Substitutions in an antibody Fv against a Malikia granosa HPt domain protein

The target is an HPt domain-containing protein from Malikia granosa, and the site is a largely helical surface. No binder here has been made or tested; structures and binding effects alike are computed.

Target sequence: MEGRAMLQQYLASPGPHSLDAAPSASRQPAGLDGLVMNIVHGVAVCGDENAYRRILHQFLERYRAGVAEWRSAPADRGLVLDLAHQLKSVASYLGLERLAATAHEVDDPDASLEQIELAWQRLQATMTEALAAIAAFLSPPPGDSPG

Starting Fv: VH: EVQLVESGGGLIQPGGSLRLSCAASGLTLKYSQMSWVRQAPGKGLEWVSVIAYAGLTNYADSVKGRFTISRDNSKNTLYLQMNSLRAEDTAVYYCARFGRTDHSWGQGTLVTVSS VL: DIQMTQSPSSLSASVGDRVTITCQASQDIGDDLNWYQQKPGKAPKLLIYDATRLQTGVPSRFSGSGSGTDFTFTISSLQPEDIATYYCQQDKIIPLTFGQGTRLEIK

Modelled complex:
């Protein structure tokens, strides 16, 4: 499967400046006002819908496994901050605005362990939401032939 | 304590290949955002490549298609495979961990590409 | 790519002087800016992360300020051991670009 290579190619390209021109999801991440999945942004950044779908497929596979591992991470504050910071960047780039917003809440070097644990729960909720939306987007419409 | 130790640099002719290694201790590579950064003699720092959580990678345009970053989590070792080397790839290559609140750098390994 | 422009490219100052280096990002990077010190023949050393936060073990004469696109690095009272090249780096969006560097010398 070449999905990792395609994501690498996507991430290796200087994106179209749409990530830069499209402001990050709302400046109020705690309100969760952003889109679960900004498809217009994601398609523009990736060049076309097929490229976006391939990268989303790899994101889904990689982060679904990672969510299970993350359940034990809150005791390791440094690890949680590292993962949230990385996720904030990737989610923003792919148009996963609500996920990026909750990753931003976790990505706070001043937060206490208790504050991080609460933000981590919200992050897990938006991750579940994003993965479900990605899975639905990748599924064929009802009645279409596979293909 | 985090330690990063690069190896594999040397003198190579244009068009040649080298593989750099970075042995890590005091951290778990699987969760780390690891980068290669290079510095040509007398020049500034240039980010080359990153491998992030779950194996997501990215490359500078100047090396895309020629260099491949990878890691072996069981050996806690980061790699940079460099193919089709050019004179402008001559630099000290650093292995770096860019954590949220702490960064670690190796000592660097010199790659010289010259006839 | 986000372009990082440092100013000045080189600087001479006396021991005890206040030294200021600026860094401008080509787009809003929030607080995702780092400052490094690099001495000749050595790997870079992180001094400031998240624009304003002093790394553990770094003397308090070093500080950073700014957000968005305009950032400032300050040495409040220059010491002889501060001779180095200083770099800013954004870490909001890959590629994690560096400024071109500022070479600091003692008069």
């Amino acid at each position: 499967m070449e999905g990792r290579a395609m994501l690498q190619q996507y991430l290796a390209s200087p994106g179209p400046h749409s990530l830069d021109a499209a402001p990050s999801a709302s400046r109020q991440p705690a309100g969760l006002d952003g889109l679960v999945m900004n498809i217009v942004h994601g398609v523009a950044v990736c060049g076309d819908e097929n490229a976006y779908r391939r990268i989303l497929h790899q994101f889904l596979e990689r982060y679904r496994a990672g969510v299970a591992e993350w359940r034990s991470a809150p005791a390791d504050r440094g690890l949680v901050l590292d993962l949230a910071h990385q996720l904030k960047s990737v989610a923003s780039y792919l148009g996963l605005e609500r996920l990026a917003a909750t990753a931003h809440e976790v990505d706070d070097p001043d937060a206490s362990l208790e504050q991080i644990e609460l933000a981590w729960q919200r992050l897990q909720a938006t991750m579940t939401e994003a993965l479900a939306a990605i899975a639905a987007f990748l599924s064929p419409p009802p009645g279409d032939s596979p293909g | 304590e985090v330690q990063l130790v690069e190896s594999g640099g040397g003198l190579i002719q244009p068009g040649g290949s080298l593989r750099l290694s970075c042995a890590a201790s005091g951290l778990t590579l699987k969760y780390s955002q690891m980068s290669w950064v290079r510095q040509a003699p007398g020049k500034g720092l240039e980010w080359v490549s990153v491998i992030a959580y779950a194996g997501l990678t990215n490359y500078a345009d100047s090396v895309k298609g020629r260099f491949t970053i990878s890691r072996d989590n069981s050996k806690n070792t980061l790699y940079l495979q460099m193919n089709s080397l050019r004179a402008e790839d001559t630099a000290v290559y650093y292995c770096a961990r860019f954590g949220r609140t702490d960064h670690s750098w190796g000592q660097g390994t010199l790659v010289t590409v010259s006839s | 790519d986000i372009q990082m422009t440092q100013s000045p490219s080189s600087l001479s100052a006396s021991v005890g002087d206040r030294v200021t280096i600026t860094c401008q990002a080509s787009q809003d990077i929030g607080d995702d800016l780092n400052w490094y010190q690099q001495k000749p023949g050595k790997a870079p050393k992180l001094l400031i992360y998240d624009a304003t936060r002093l790394q553990t073990g770094v003397p308090s004469r070093f500080s950073g300020s700014g957000s968005g696109t305009d950032f400032t690095f300050t040495i409040s009272s220059l010491q002889p051991e501060d001779i180095a090249t200083y770099y800013c780096q954004q870490d909001k969006i890959i590629p994690l670009t560096f400024g071109q560097g500022t070479r600091l010398e003692i008069k």

Binder residues are marked HC (heavy chain) or LC (light chain), and unmarked residues are the target's. Numbering runs sequentially along each chain, not by an antibody scheme. Each variant is compared with its parent, the best design so far.

1. LC I94->W is expected to strengthen the complex. In CDR-L3, the isoleucine only grazes L11 and S89, whereas tryptophan lies against V90 and Y93. Its broad ring probably suits this nonpolar patch, although the pose also shifts, and HC R100 and LC D91 lose their hydrogen bonds to H85. The substitution is carried forward.

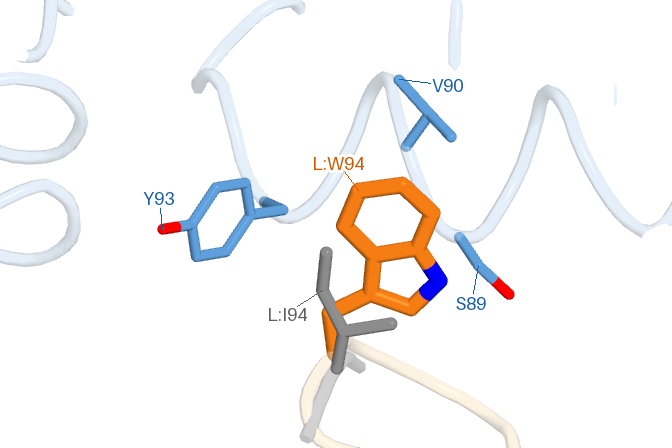
LC I94->W by S89, V90 and Y93, with the old binder laid onto the new pose; the old side chain is gray, the new one orange and the target blue. Dashes in these pictures mark polar contacts in a single prediction; the text counts only contacts that most of the models share.

2. Following HC Q33->A + HC R100->D + LC R53->Y + LC W94->I, predicted binding is sharply reduced. The variant cannot be placed reliably, so only the old contacts offer clues. HC R100 pairs with D107 and LC R53 with D110; both arginines go, and an aspartate near D82 and D107 would likely be repelled. HC Q33, which rests on Q86, and the tryptophan are also removed. The parent stays.

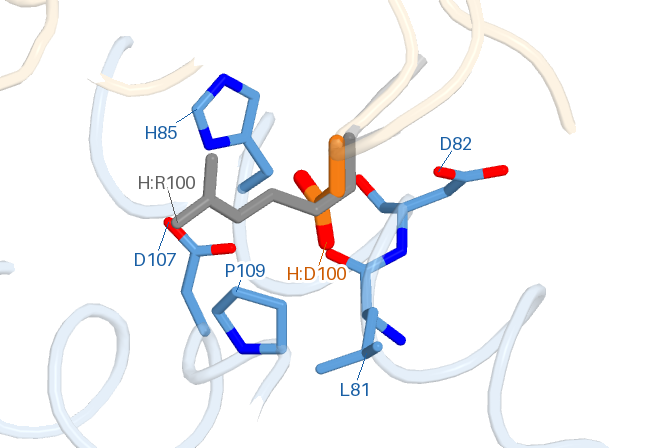
HC R100->D among L81, D82, H85, D107 and P109, with the variant laid onto the earlier design's pose.

3. The HC Y53->F + LC G30->R + LC P95->L variant is predicted to bind more strongly than the parent. In CDR-H2, HC F53 gives up the tyrosine's hydrogen bond to E69 but stays against W70 and L83. The two LC positions, previously without steady contact, now reach the target: LC L95 meets Y93, and LC R30 meets H104, though near the like-charged K88. HC T57 and HC N58 gain hydrogen bonds to Q58 and Y93, respectively. Credit cannot be divided, and all three substitutions are kept.

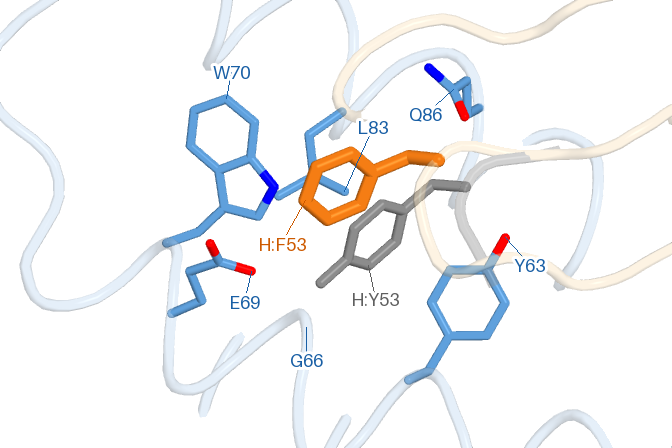
HC Y53->F with Y63, G66, E69, W70, L83 and Q86.

4. With HC A52->D, predicted binding goes up. The alanine in CDR-H2 scarcely reaches Q86, while aspartate hydrogen-bonds to Y63 and sits against it and V90. A short carboxylate is a good partner for a tyrosine hydroxyl and may steady the loop, since HC F53 now touches Y63 too. HC Y31 and HC Q33 gain backbone hydrogen bonds with Q86. This becomes the parent.

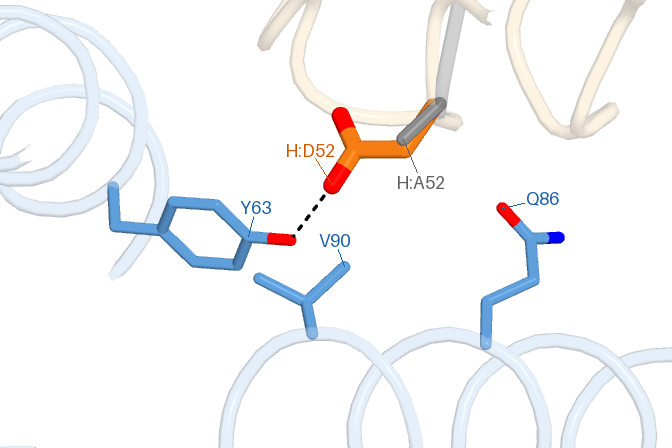
HC A52->D beside Y63, Q86 and V90.

5. The computed effect of HC M34->G + LC T52->K + LC I93->Y + LC L95->I on binding is favorable. LC I93 touches only Y93, but the larger tyrosine also covers H41 and S92, a plausible source of the gain. LC I95 meets Y93 as the leucine does, and HC R100 recovers its hydrogen bond to H85. HC 34 and LC 52 make no steady contact before or after, so their part is unclear. All four are carried forward.

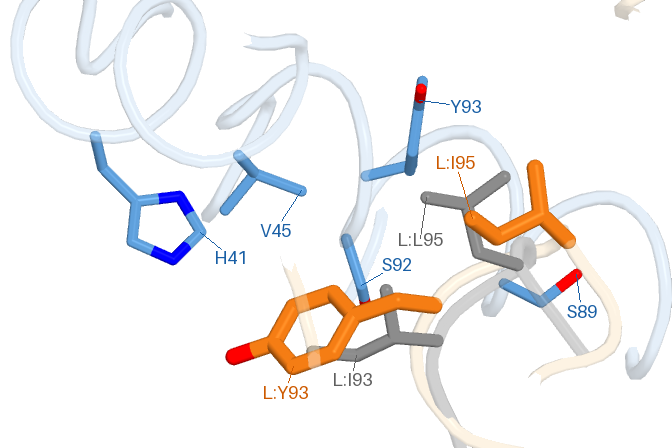
LC I93->Y + LC L95->I near H41, V45, S89, S92 and Y93.

6. HC Y31->F + HC S32->A + HC D52->P + LC D32->G is expected to weaken the complex. Proline at HC 52 touches Q86 but cannot hydrogen-bond to Y63, and glycine in CDR-L1 forfeits the salt bridge to K88. HC F31 keeps L79 but leaves W70, while HC 32 stays peripheral. The lost polar pairings are the likeliest cause, and the parent is retained.

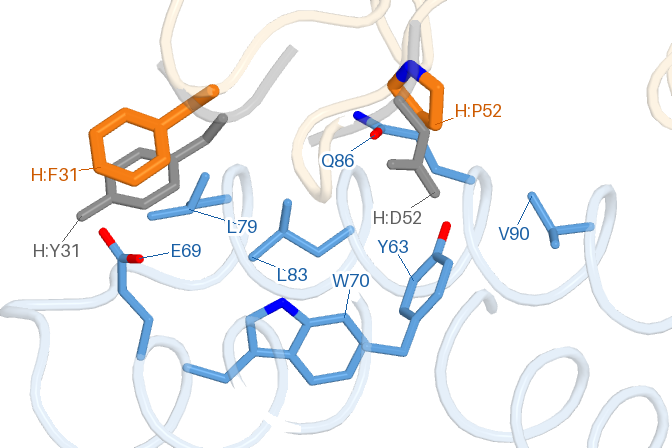
HC Y31->F + HC D52->P with Y63, E69, W70, L79, L83, Q86 and V90.

7. Following HC Y31->H + LC R30->N + LC W94->F, modelled binding is essentially unaltered. In CDR-H1, histidine preserves the tyrosine's contacts with W70 and L79. LC R30 only brushes K88 and H104, so asparagine has little to lose. LC F94 still covers V90 and Y93, though without the backbone hydrogen bond to S89. Smaller rings appear adequate in this combination, but the parent stays.

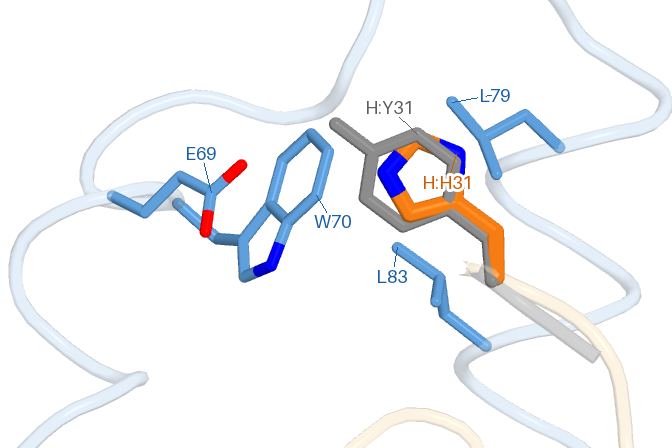
HC Y31->H beside E69, W70, L79 and L83.

8. The HC D52->F variant is predicted to bind less strongly than the parent. Phenylalanine contacts Q86 and V90 but loses the hydrogen bond to Y63. HC F53 also comes away from Y63 and Q86, and HC Y31 from W70. Aspartate now outperforms both a small and a large nonpolar residue in single substitutions, suggesting that polar pairing matters more here than bulk. It stays in place.

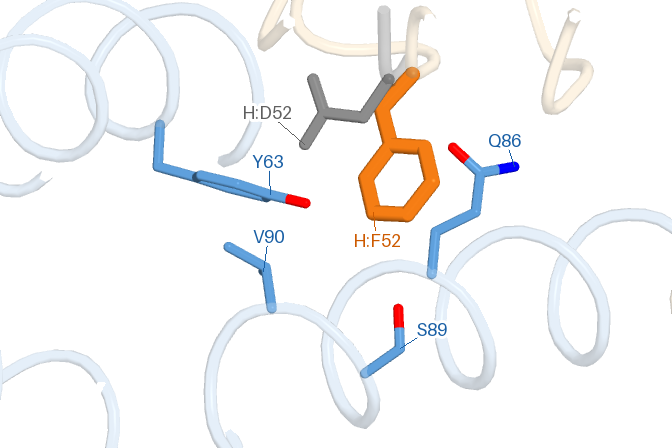
HC D52->F among Y63, Q86, S89 and V90.

9. With HC Y31->M + LC D32->T + LC D91->Q + LC W94->D, predicted binding goes down steeply. HC M31 trades W70 and L79 for L83. LC T32 loses the salt bridge to K88, and LC Q91 the hydrogen bond to H85. LC D94 still reaches S89 and Y93 but leaves V90, putting a charge where a ring lay. The losses probably add up, and the variant is dropped.

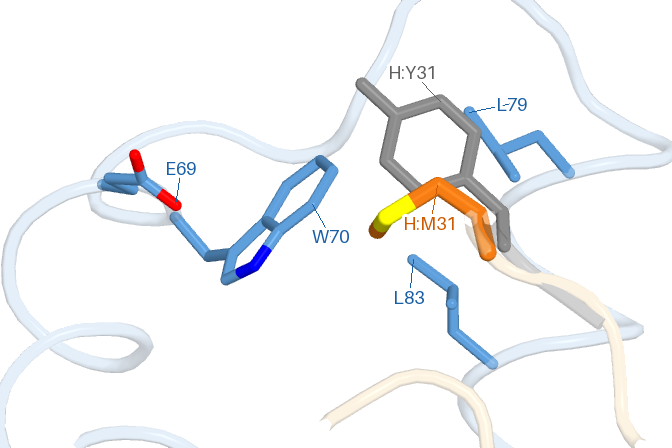
HC Y31->M near E69, W70, L79 and L83.

10. The computed effect of HC F53->S on binding is about neutral. The ring's packing against Y63, L83, Q86 and L87 disappears, but serine keeps the backbone hydrogen bond with Q86 and adds another hydrogen bond to it. That may compensate; in any case, the position does not seem to require a ring. The parent keeps phenylalanine.

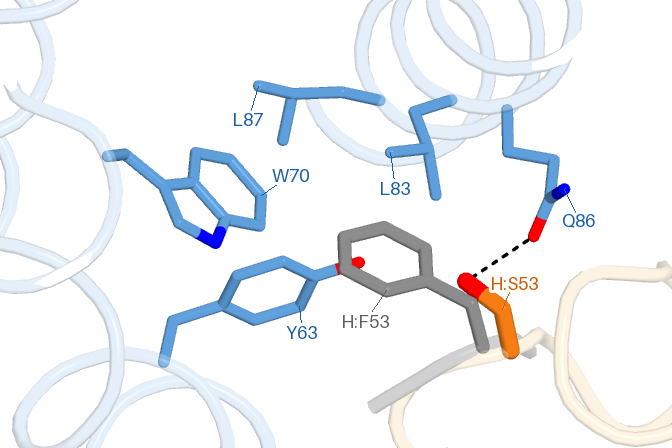
HC F53->S with Y63, W70, L83, Q86 and L87.

11. HC A54->F + HC N58->L + LC D91->Q is expected to weaken the complex. HC F54 extends the alanine's contact with Y63 to G66 and W70. HC L58 touches Y93 but cannot hydrogen-bond to it as asparagine does. LC Q91 keeps a hydrogen bond to H85 while losing its charge and its packing there. The extra nonpolar surface may not repay these losses. None is kept.

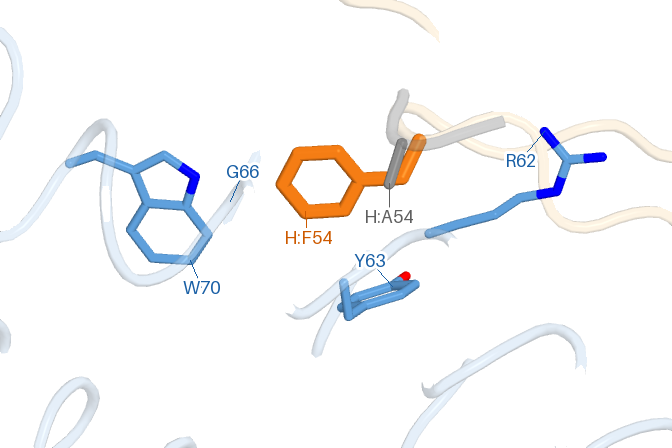
HC A54->F beside R62, Y63, G66 and W70.

12. Following HC G55->S, predicted binding is much the same. Glycine lies just at the reach of Q58 and R62, and serine settles against R62 with no other change in contacts. This edge of CDR-H2 seems to have room for a small side chain without rewarding it. The parent is unchanged.

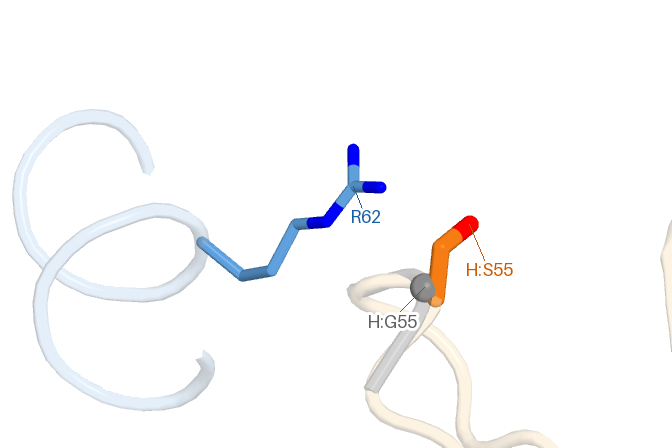
HC G55->S next to R62.

13. The HC F53->I + HC G99->I + LC Y93->N variant is predicted to bind far less strongly than the parent. HC I53 keeps L83 and Q86 but leaves Y63 and L87, and LC N93 gives up H41 and S92. In CDR-H3, HC I99 presses on D82, which glycine only skims; the HC R97 salt bridge to D82 and the HC R100 hydrogen bond to H85 both vanish. Since HC 53 tolerates serine, crowding in CDR-H3 and the lost tyrosine are likelier causes. The parent stands.

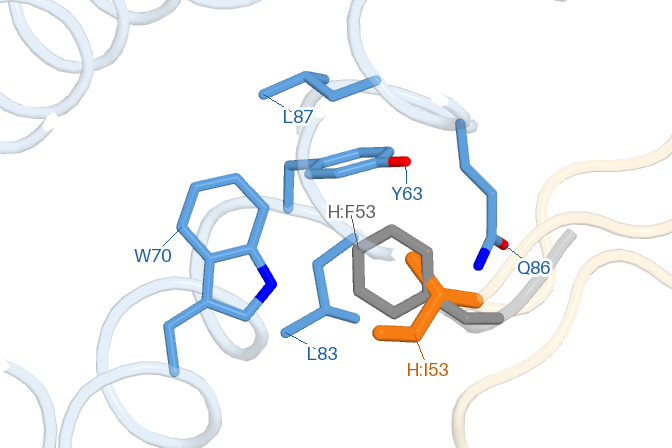
HC F53->I among Y63, W70, L83, Q86 and L87.

14. With HC Q33->P + HC F53->L + HC G55->A + LC W94->F, predicted binding falls sharply. HC P33 still touches Q86, HC L53 exchanges Y63 and L87 for W70, and HC A55 meets R62. LC F94 keeps its packing but loses the backbone hydrogen bond to S89, and LC Y93 leaves H41. These modest changes do not explain so large a drop. Proline may distort CDR-H1, but it is not tried alone. The variant is set aside.

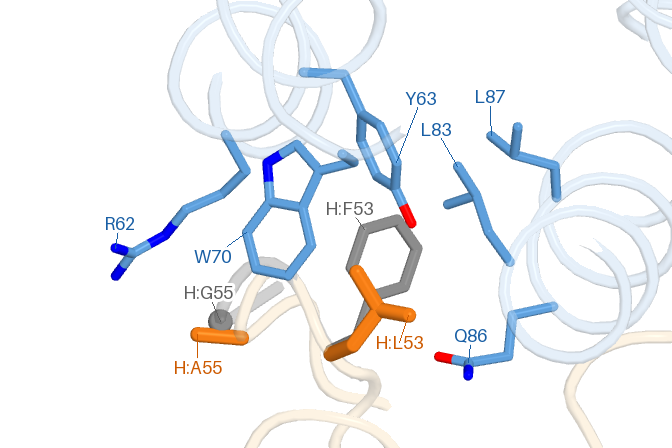
HC F53->L + HC G55->A with R62, Y63, W70, L83, Q86 and L87.

The best design is variant 5, which has a confidently modelled interface and is predicted to bind far better than the start. It carries HC M34->G + HC A52->D + HC Y53->F + LC G30->R + LC T52->K + LC I93->Y + LC I94->W + LC P95->I.

Final Fv: VH: EVQLVESGGGLIQPGGSLRLSCAASGLTLKYSQGSWVRQAPGKGLEWVSVIDFAGLTNYADSVKGRFTISRDNSKNTLYLQMNSLRAEDTAVYYCARFGRTDHSWGQGTLVTVSS VL: DIQMTQSPSSLSASVGDRVTITCQASQDIRDDLNWYQQKPGKAPKLLIYDAKRLQTGVPSRFSGSGSGTDFTFTISSLQPEDIATYYCQQDKYWILTFGQGTRLEIK

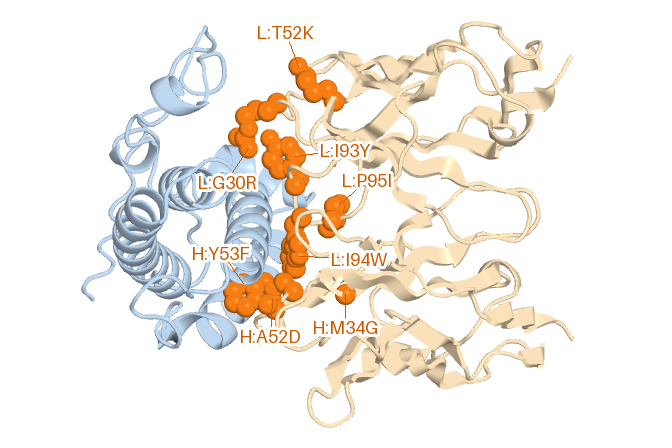
The whole final complex, with the target pale blue, the binder pale orange and side chains that differ from the start as orange spheres.

The predictions favor aspartate at HC 52 to pair with Y63, and an aromatic ring at LC 94 over V90 and Y93; single substitutions support both. Evidence from combined changes favors tyrosine at LC 93 and a ring such as tyrosine or histidine at HC 31, against W70 and L79. It also favors keeping the charge pairs of HC R97 with D82, HC R100 with D107 and LC D32 with K88, along with the hydrogen bonds of LC D91 to H85 and HC N58 to Y93. HC 53 accepts phenylalanine or serine, and HC 55 glycine or serine.

The predictions disfavor nonpolar residues at HC 52. Acids at HC 100 or LC 94, bulk at HC 99 and proline at HC 33 also look risky, though each appears only alongside other substitutions.